The site on this ABM domain-containing protein from Flavobacteriales posed a mixed chemical problem: phenylalanines and aliphatic side chains lay among aspartates and glutamates, so a binder had to cover a greasy surface while accommodating the negative charge around it. All structures and effects described here came from a structure prediction model, and real binding may differ.

Target sequence: MKKILMTTILIFIIALYSCDSNSSKNISDSVFHNNELISMVYMKSNNKTEKEIDDFSDYYQKRMNELEPNVLSWKFFKSQNGQITLLERYIDEAAIFNHIENVSEGKPMEQDFIKFLDHFLIDSIEYYGKTSQDFKDTIETFGFPISYKELISGFSK

Starting binder: MSREDVRKKINLALYFAYLRIRAAFNNFKNSGGGGDEEARREFRRQLREILRKLVAVIRRILRRAAQ

A model of the two together, with the target as the first chain:
Amino acid sequence: MKKILMTTILIFIIALYSCDSNSSKNISDSVFHNNELISMVYMKSNNKTEKEIDDFSDYYQKRMNELEPNVLSWKFFKSQNGQITLLERYIDEAAIFNHIENVSEGKPMEQDFIKFLDHFLIDSIEYYGKTSQDFKDTIETFGFPISYKELISGFSK
Amino acid sequence: MSREDVRKKINLALYFAYLRIRAAFNNFKNSGGGGDEEARREFRRQLREILRKLVAVIRRILRRAAQ
Repeated sequence: MKKILMTTILIFIIALYSCDSNSSKNISDSVFHNNELISMVYMKSNNKTEKEIDDFSDYYQKRMNELEPNVLSWKFFKSQNGQITLLERYIDEAAIFNHIENVSEGKPMEQDFIKFLDHFLIDSIEYYGKTSQDFKDTIETFGFPISYKELISGFSK
Repeated sequence: MSREDVRKKINLALYFAYLRIRAAFNNFKNSGGGGDEEARREFRRQLREILRKLVAVIRRILRRAAQ
């Protein structure tokens, strides 16, 4: 009797815990990030084939998704003229500082970033959002042409 | 800007310049290397640009540290 009752209670508790695992909060409440930064990176192939670019782009976006939880999006686009555009979304400025740290010497994504530069020649970068002077000083160490644009108005869904 | 921040930013600029030079050299090898005059010309152009930008970046860091 006591063992059967304990087993029945345990099964019921497990069932209760299982019920709320997919209770979705309103996703639209978390989609607009007040301090979001968008990066547009304009580049071209560094003597790689289209297949090599496609394969590496798929590898790299998966690594970003795995290792950097505050990076909201990482998308590679190609045009028929061979231009490659990378769209990056970051929850805030600190997420970009974390990305710079992760690709630095001795950090988890160092070799991934070395391979990135072996695949892509970066032409220029655009940042959209609010940026501090310390951010600008840091990102400009990359040595690429950079422009900065502040948000006037917008929404996200 | 602290002395530590200046050192960190200069080290970062040097590191990225190194990676860009490495990528330019790989592109040079893939384009025919030293036996191809256009490949040599393009490598020199890329190297000059990387070094020019590095000097400009370091000067900016030091100027801001003096303010």

The 67-residue minibinder met the target with two helices. The first laid Leu12, Phe16 and Leu19 against the hydrophobic surface, while the second brought arginines to the target's Asp137 and Glu140. Every swap below was made in the binder, and each trial was built on and compared with the best design so far.

Trial 1 combined Asn27Glu and Arg64Ala, which were predicted to destabilize the complex. Position 27, on the first helix, only grazed the target's Asn46 and Asn47 with either side chain. On the second helix, alanine gave up the arginine's salt bridge to the target's Asp137 and its contact with Gln133. That was a plausible cost, though neither swap was tested alone.

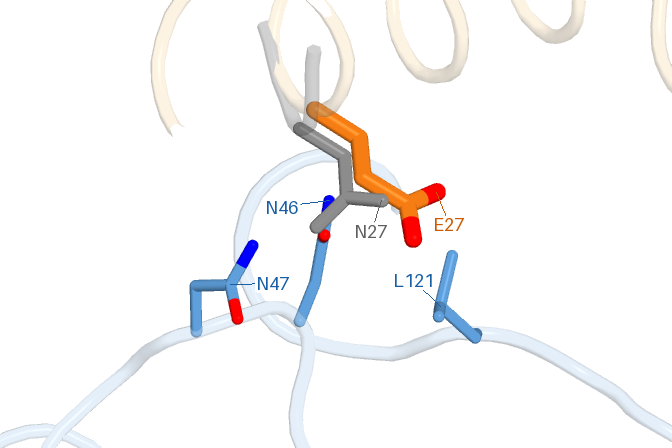
Asn27Glu near the target's Asn46, Asn47 and Leu121, with the old side chain gray, the new one orange and target residues blue. Here and below, any dashes link polar atoms that lie close in one sampled model; the text follows the consensus of the predictions, so the two can differ.

Leu12Val and Phe16Leu, in trial 2, were predicted to destabilize the complex severely. Leu12 had rested against the target's Ile100 and Thr141, and Phe16 against Phe113, Thr141 and Phe142. The variant had no reliable placement, perhaps because shrinking both side chains left too little to cover that surface.

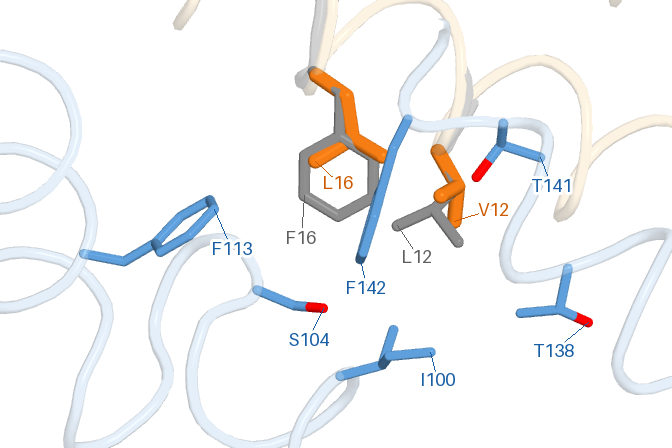
Leu12Val and Phe16Leu overlaid on the earlier pose, near the target's Ile100, Phe113, Thr141 and Phe142.

In trial 3, Lys53Arg was predicted to stabilize the complex. On the second helix, lysine had scarcely reached the target's loop at Gly143 and Pro145, whereas arginine lay against both, probably helped by its broad, flat guanidinium group. The binder's Tyr15 also moved its hydrogen bond from the target's Val103 backbone to Glu110. Arg53 was carried forward.

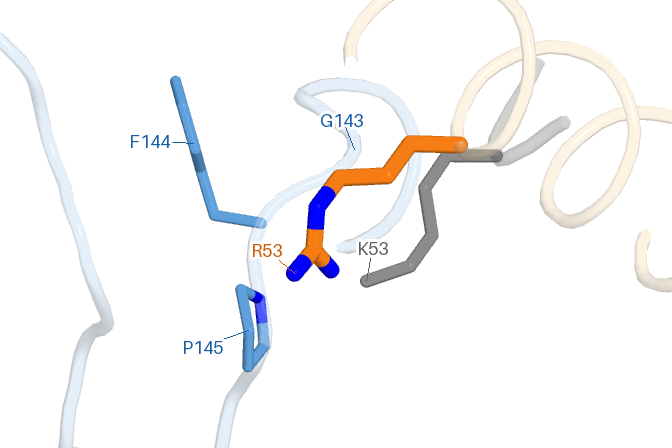
Lys53Arg beside the target's Gly143, Phe144 and Pro145.

Trial 4 introduced Leu19Tyr, and the predicted effect was destabilizing. Leucine had touched the target's Phe113 and Ile114. Tyrosine kept Ile114 and hydrogen-bonded to Glu110, but lost Phe113, while the binder's Tyr15 lost its own bond to Glu110. A rigid ring with a polar tip seemed a poorer match here than an aliphatic chain.

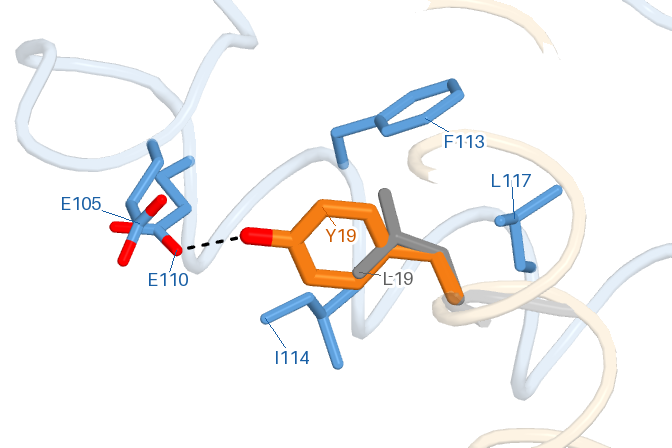
Leu19Tyr among the target's Glu110, Phe113, Ile114 and Leu117.

Tyr15Phe with Arg64Glu, in trial 5, was predicted to destabilize the complex greatly, and no dependable pose emerged. Phenylalanine lacked the hydroxyl that had bonded to the target's Glu110, and glutamate put negative charge where arginine had paired with Asp137. Either change could have contributed.

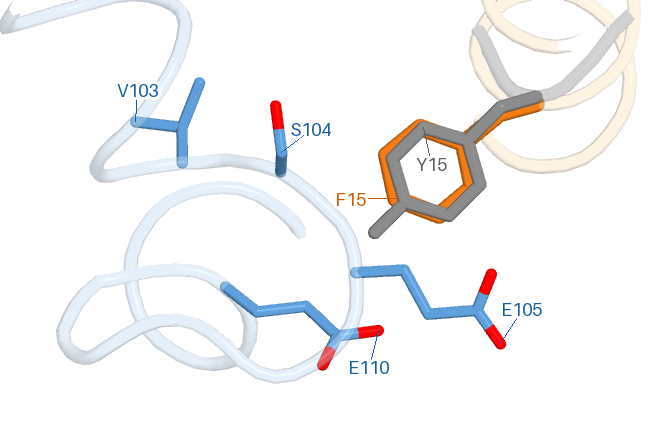
Tyr15Phe near the target's Val103, Ser104, Glu105 and Glu110.

Trial 6 tested Phe16Leu alone, and a large destabilization was predicted. Leucine still reached the target's Phe113 and Phe142, but the binder's Ala13 lost touch with Thr141, as did Arg64 with Gln133. Leucine presumably filled the space between the target's rings less fully than phenylalanine had.

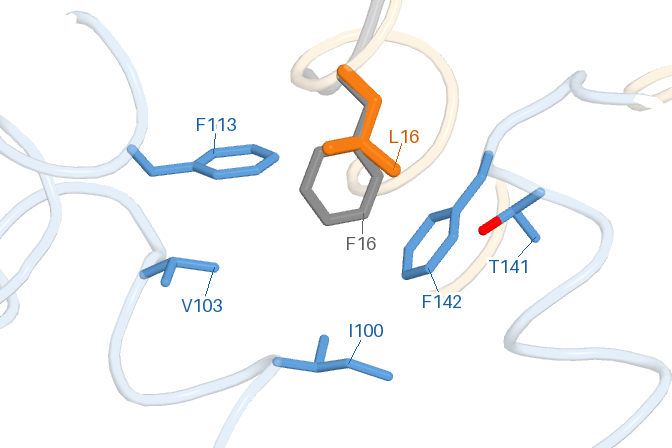
Phe16Leu with the target's Ile100, Phe113, Thr141 and Phe142.

Trial 7 paired Tyr15Arg with Leu19Met and was predicted to stabilize the complex. Arg15 traded tyrosine's contacts, including the hydrogen bond to the target's Glu110, for a salt bridge with Glu105, and the binder's Arg22 now paired with Glu110. Methionine preserved leucine's contacts with the target's Phe113 and Ile114. Better charge matching may have helped, but the credit could not be divided. Both swaps were kept.

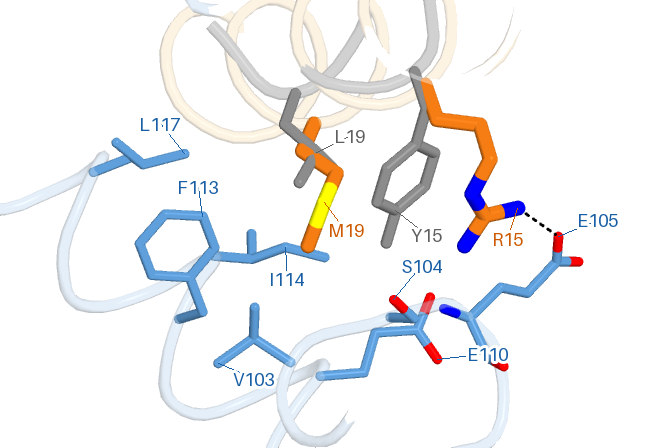
Tyr15Arg and Leu19Met near the target's Glu105, Glu110, Phe113 and Ile114.

With Val57Tyr in trial 8, predicted stability was essentially unchanged. Valine, on the second helix, had touched the target's Thr141; tyrosine added contact with Glu140 and a hydrogen bond to the Asp137 backbone. Contacts along the binder's first helix were both gained and lost, with no net benefit, so Val57 stayed.

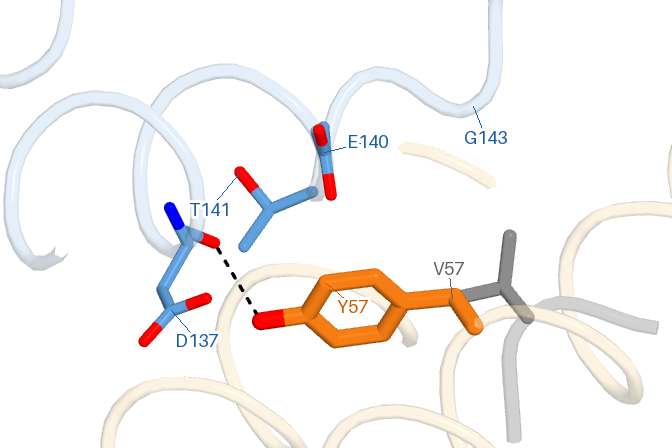
Val57Tyr beside the target's Asp137, Glu140 and Thr141.

Phe16Ile and Ala23Ile together, in trial 9, were predicted to destabilize the complex sharply. Phe16 had nestled among the target's Phe113, Leu117, Phe142 and Phe144, and Ala23 had sat against Leu117 and Asp118. The variant could not be placed with confidence, possibly because it removed bulk at one spot and added it at a tight one.

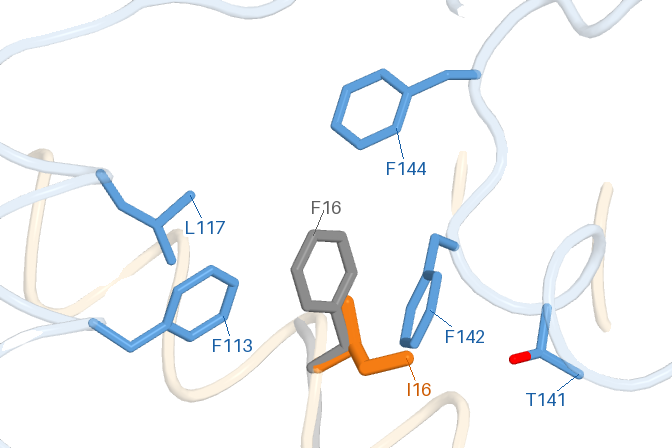
Phe16Ile overlaid on the earlier pose, among the target's Phe113, Leu117, Phe142 and Phe144.

Trial 10 made Gln46Ala, for which the model predicted strong destabilization. The glutamine, on the second helix, had hydrogen-bonded to the target's Asn46, and alanine made no lasting contact. The binder's Asn27 also lost Asn46 and its backbone bond to Asp118, suggesting that the glutamine supported a wider polar network.

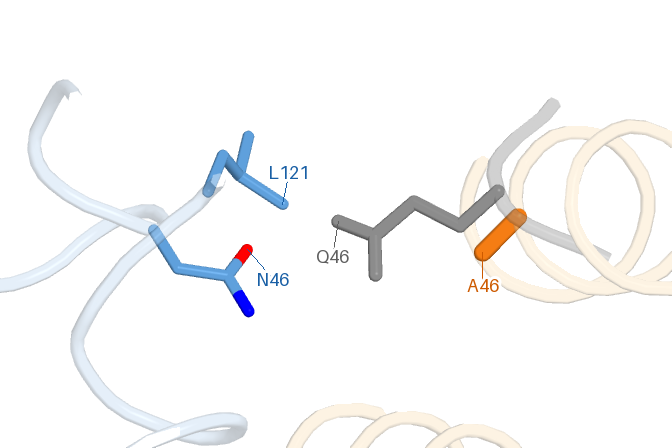
Gln46Ala near the target's Asn46 and Leu121.

On its own in trial 11, Ala23Ile was predicted to destabilize the complex heavily. Isoleucine added the target's Ile114 to alanine's contacts with Leu117 and Asp118. However, the binder's Arg20 lost Phe144, Arg22 lost its salt bridge to Glu110, and Asn27 lost its bond to the Asn46 backbone. The larger side chain may have wedged the first helix out of position.

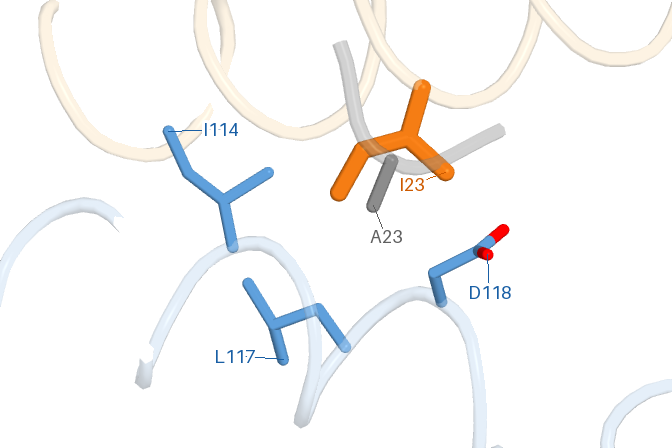
Ala23Ile against the target's Ile114, Leu117 and Asp118.

A large predicted destabilization followed Leu12Phe in trial 12. The ring touched the target's Phe142, as leucine had, but the binder's Lys9 came away from Asp137 and Arg22 from Glu110. The ring's different shape probably disturbed the seating of the helix.

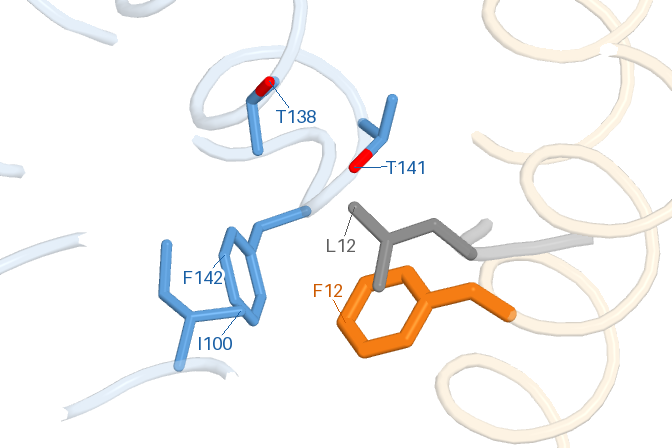
Leu12Phe near the target's Ile100, Thr138, Thr141 and Phe142.

In trial 13, Glu42Ile was predicted to destabilize the complex. The glutamate, on the second helix, had no consistent partner, and isoleucine only brushed the target's Asn47. The binder's Asn27 gained a hydrogen bond to Lys48 but lost those to Asn46 and through its backbone to Asp118, so the cost may have been indirect.

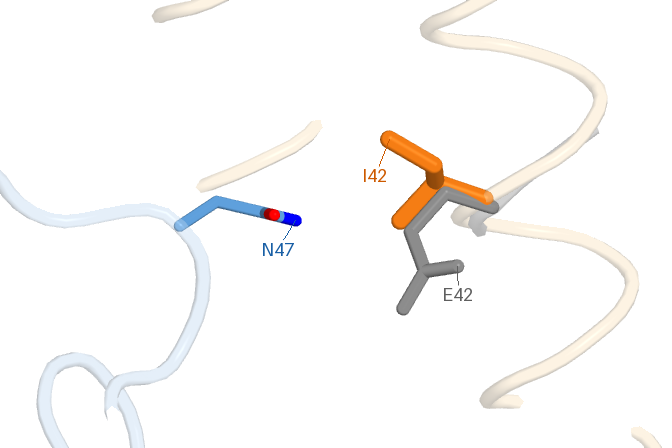
Glu42Ile near the target's Asn47.

Leu12Ile, the swap in trial 14, was predicted to destabilize the complex greatly. Where leucine had leaned on the target's Phe142, isoleucine only skimmed it and Thr141. Since the two side chains are isomers, this position apparently depended on leucine's particular shape, which branches farther from the backbone.

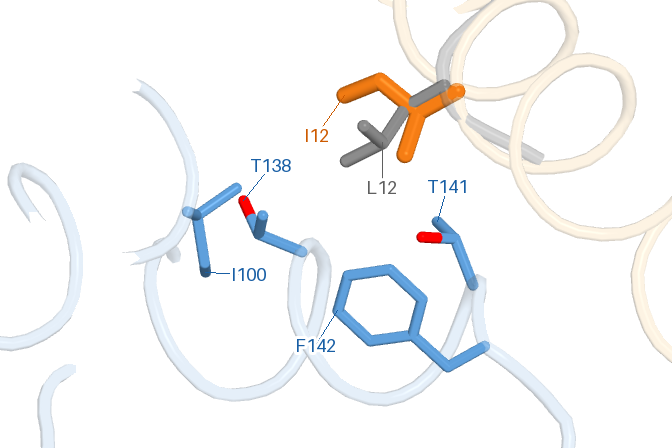
Leu12Ile near the target's Ile100, Thr138, Thr141 and Phe142.

Trial 15 introduced Lys9Leu and was predicted to stabilize the complex. Leucine gave up a salt bridge to the target's Asp134 but kept contact with Asp137 and Thr141. The binder's Leu12, Ala13 and Phe16 all settled against Thr141, although some contacts with Phe142 and Phe144 were lost. Enclosing the threonine in nonpolar side chains seemed to outweigh the ion pair, and Leu9 was retained.

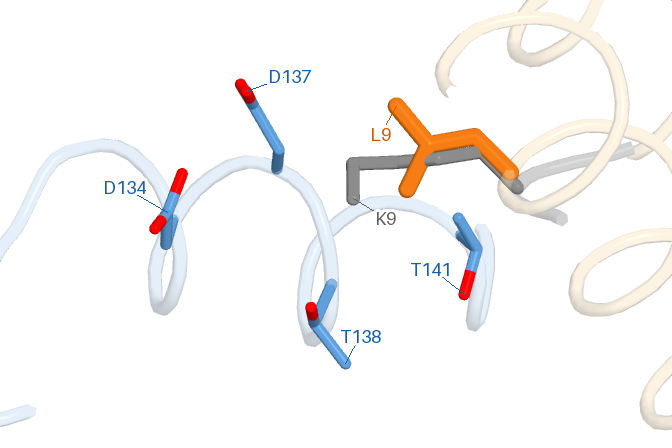
Lys9Leu beside the target's Asp134, Asp137, Thr138 and Thr141.

Phe16Leu returned in trial 16, and was predicted to destabilize the complex severely. Phenylalanine had been lying against the target's Thr141 and Phe142, and with leucine no trustworthy pose was found. The swaps adopted since trial 6 evidently had not made the ring dispensable.

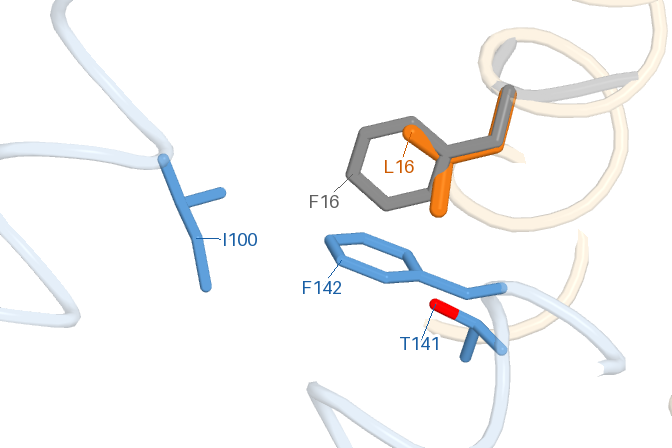
Phe16Leu overlaid on the earlier pose, near the target's Ile100, Thr141 and Phe142.

Gln67Glu, in trial 17, made no appreciable difference to predicted stability. Neither side chain engaged the target from the binder's C-terminal end, so the added charge probably had little to act on. Gln67 remained.

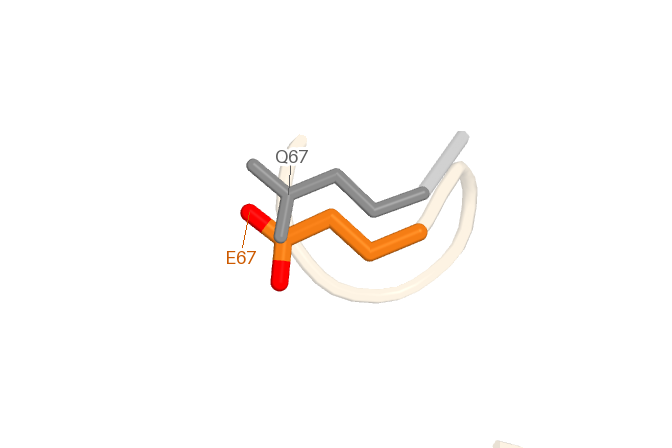
Gln67Glu, with no target residue close enough to be drawn.

Trial 18 combined Tyr18Arg and Asn26Tyr on the first helix, and the prediction was a large destabilization. Tyr18 had made no regular contact with the target, and Asn26 had only grazed Ile114 and Asp118. The variant had no credible pose, which those sparse contacts did not explain.

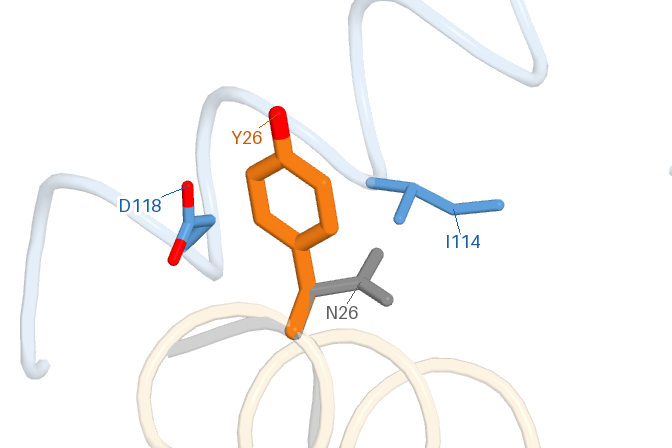
Asn26Tyr overlaid on the earlier pose, near the target's Ile114 and Asp118.

The best design overall came from trial 15 and carried Lys9Leu, Tyr15Arg, Leu19Met and Lys53Arg. Its interface was modelled with confidence, and its complex was predicted to be far more stable than the starting one.

Final binder: MSREDVRKLINLALRFAYMRIRAAFNNFKNSGGGGDEEARREFRRQLREILRRLVAVIRRILRRAAQ

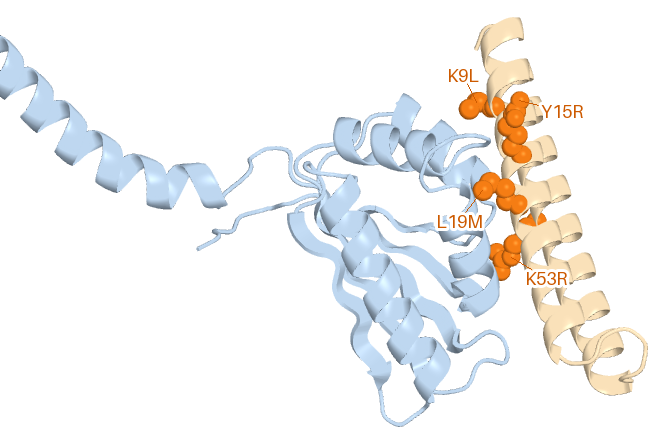
The final complex, with the target pale blue, the binder pale orange and side chains that differ from the start as orange spheres.

The predictions favored a closely fitted nonpolar face on the binder's first helix: leucine at 9 and 12 and phenylalanine at 16 around the target's Thr141 and Phe142, an aliphatic chain such as methionine at 19 against Phe113 and Ile114, and a small alanine at 23 against Leu117. Around this face, the favored design set binder arginines 15, 22 and 64 opposite the target's Glu105, Glu110 and Asp137, and Arg53 along the Gly143 loop. The binder's Asn27 and Gln46 supplied amides for hydrogen bonds near the target's Asn46 and Asp118.

The predictions argued against shrinking the binder's Phe16, reshaping Leu12, adding bulk at 23, placing tyrosine at 19 or isoleucine at 42, and removing the amide at 46. Replacing Arg64 also fared poorly, though only ever alongside another swap.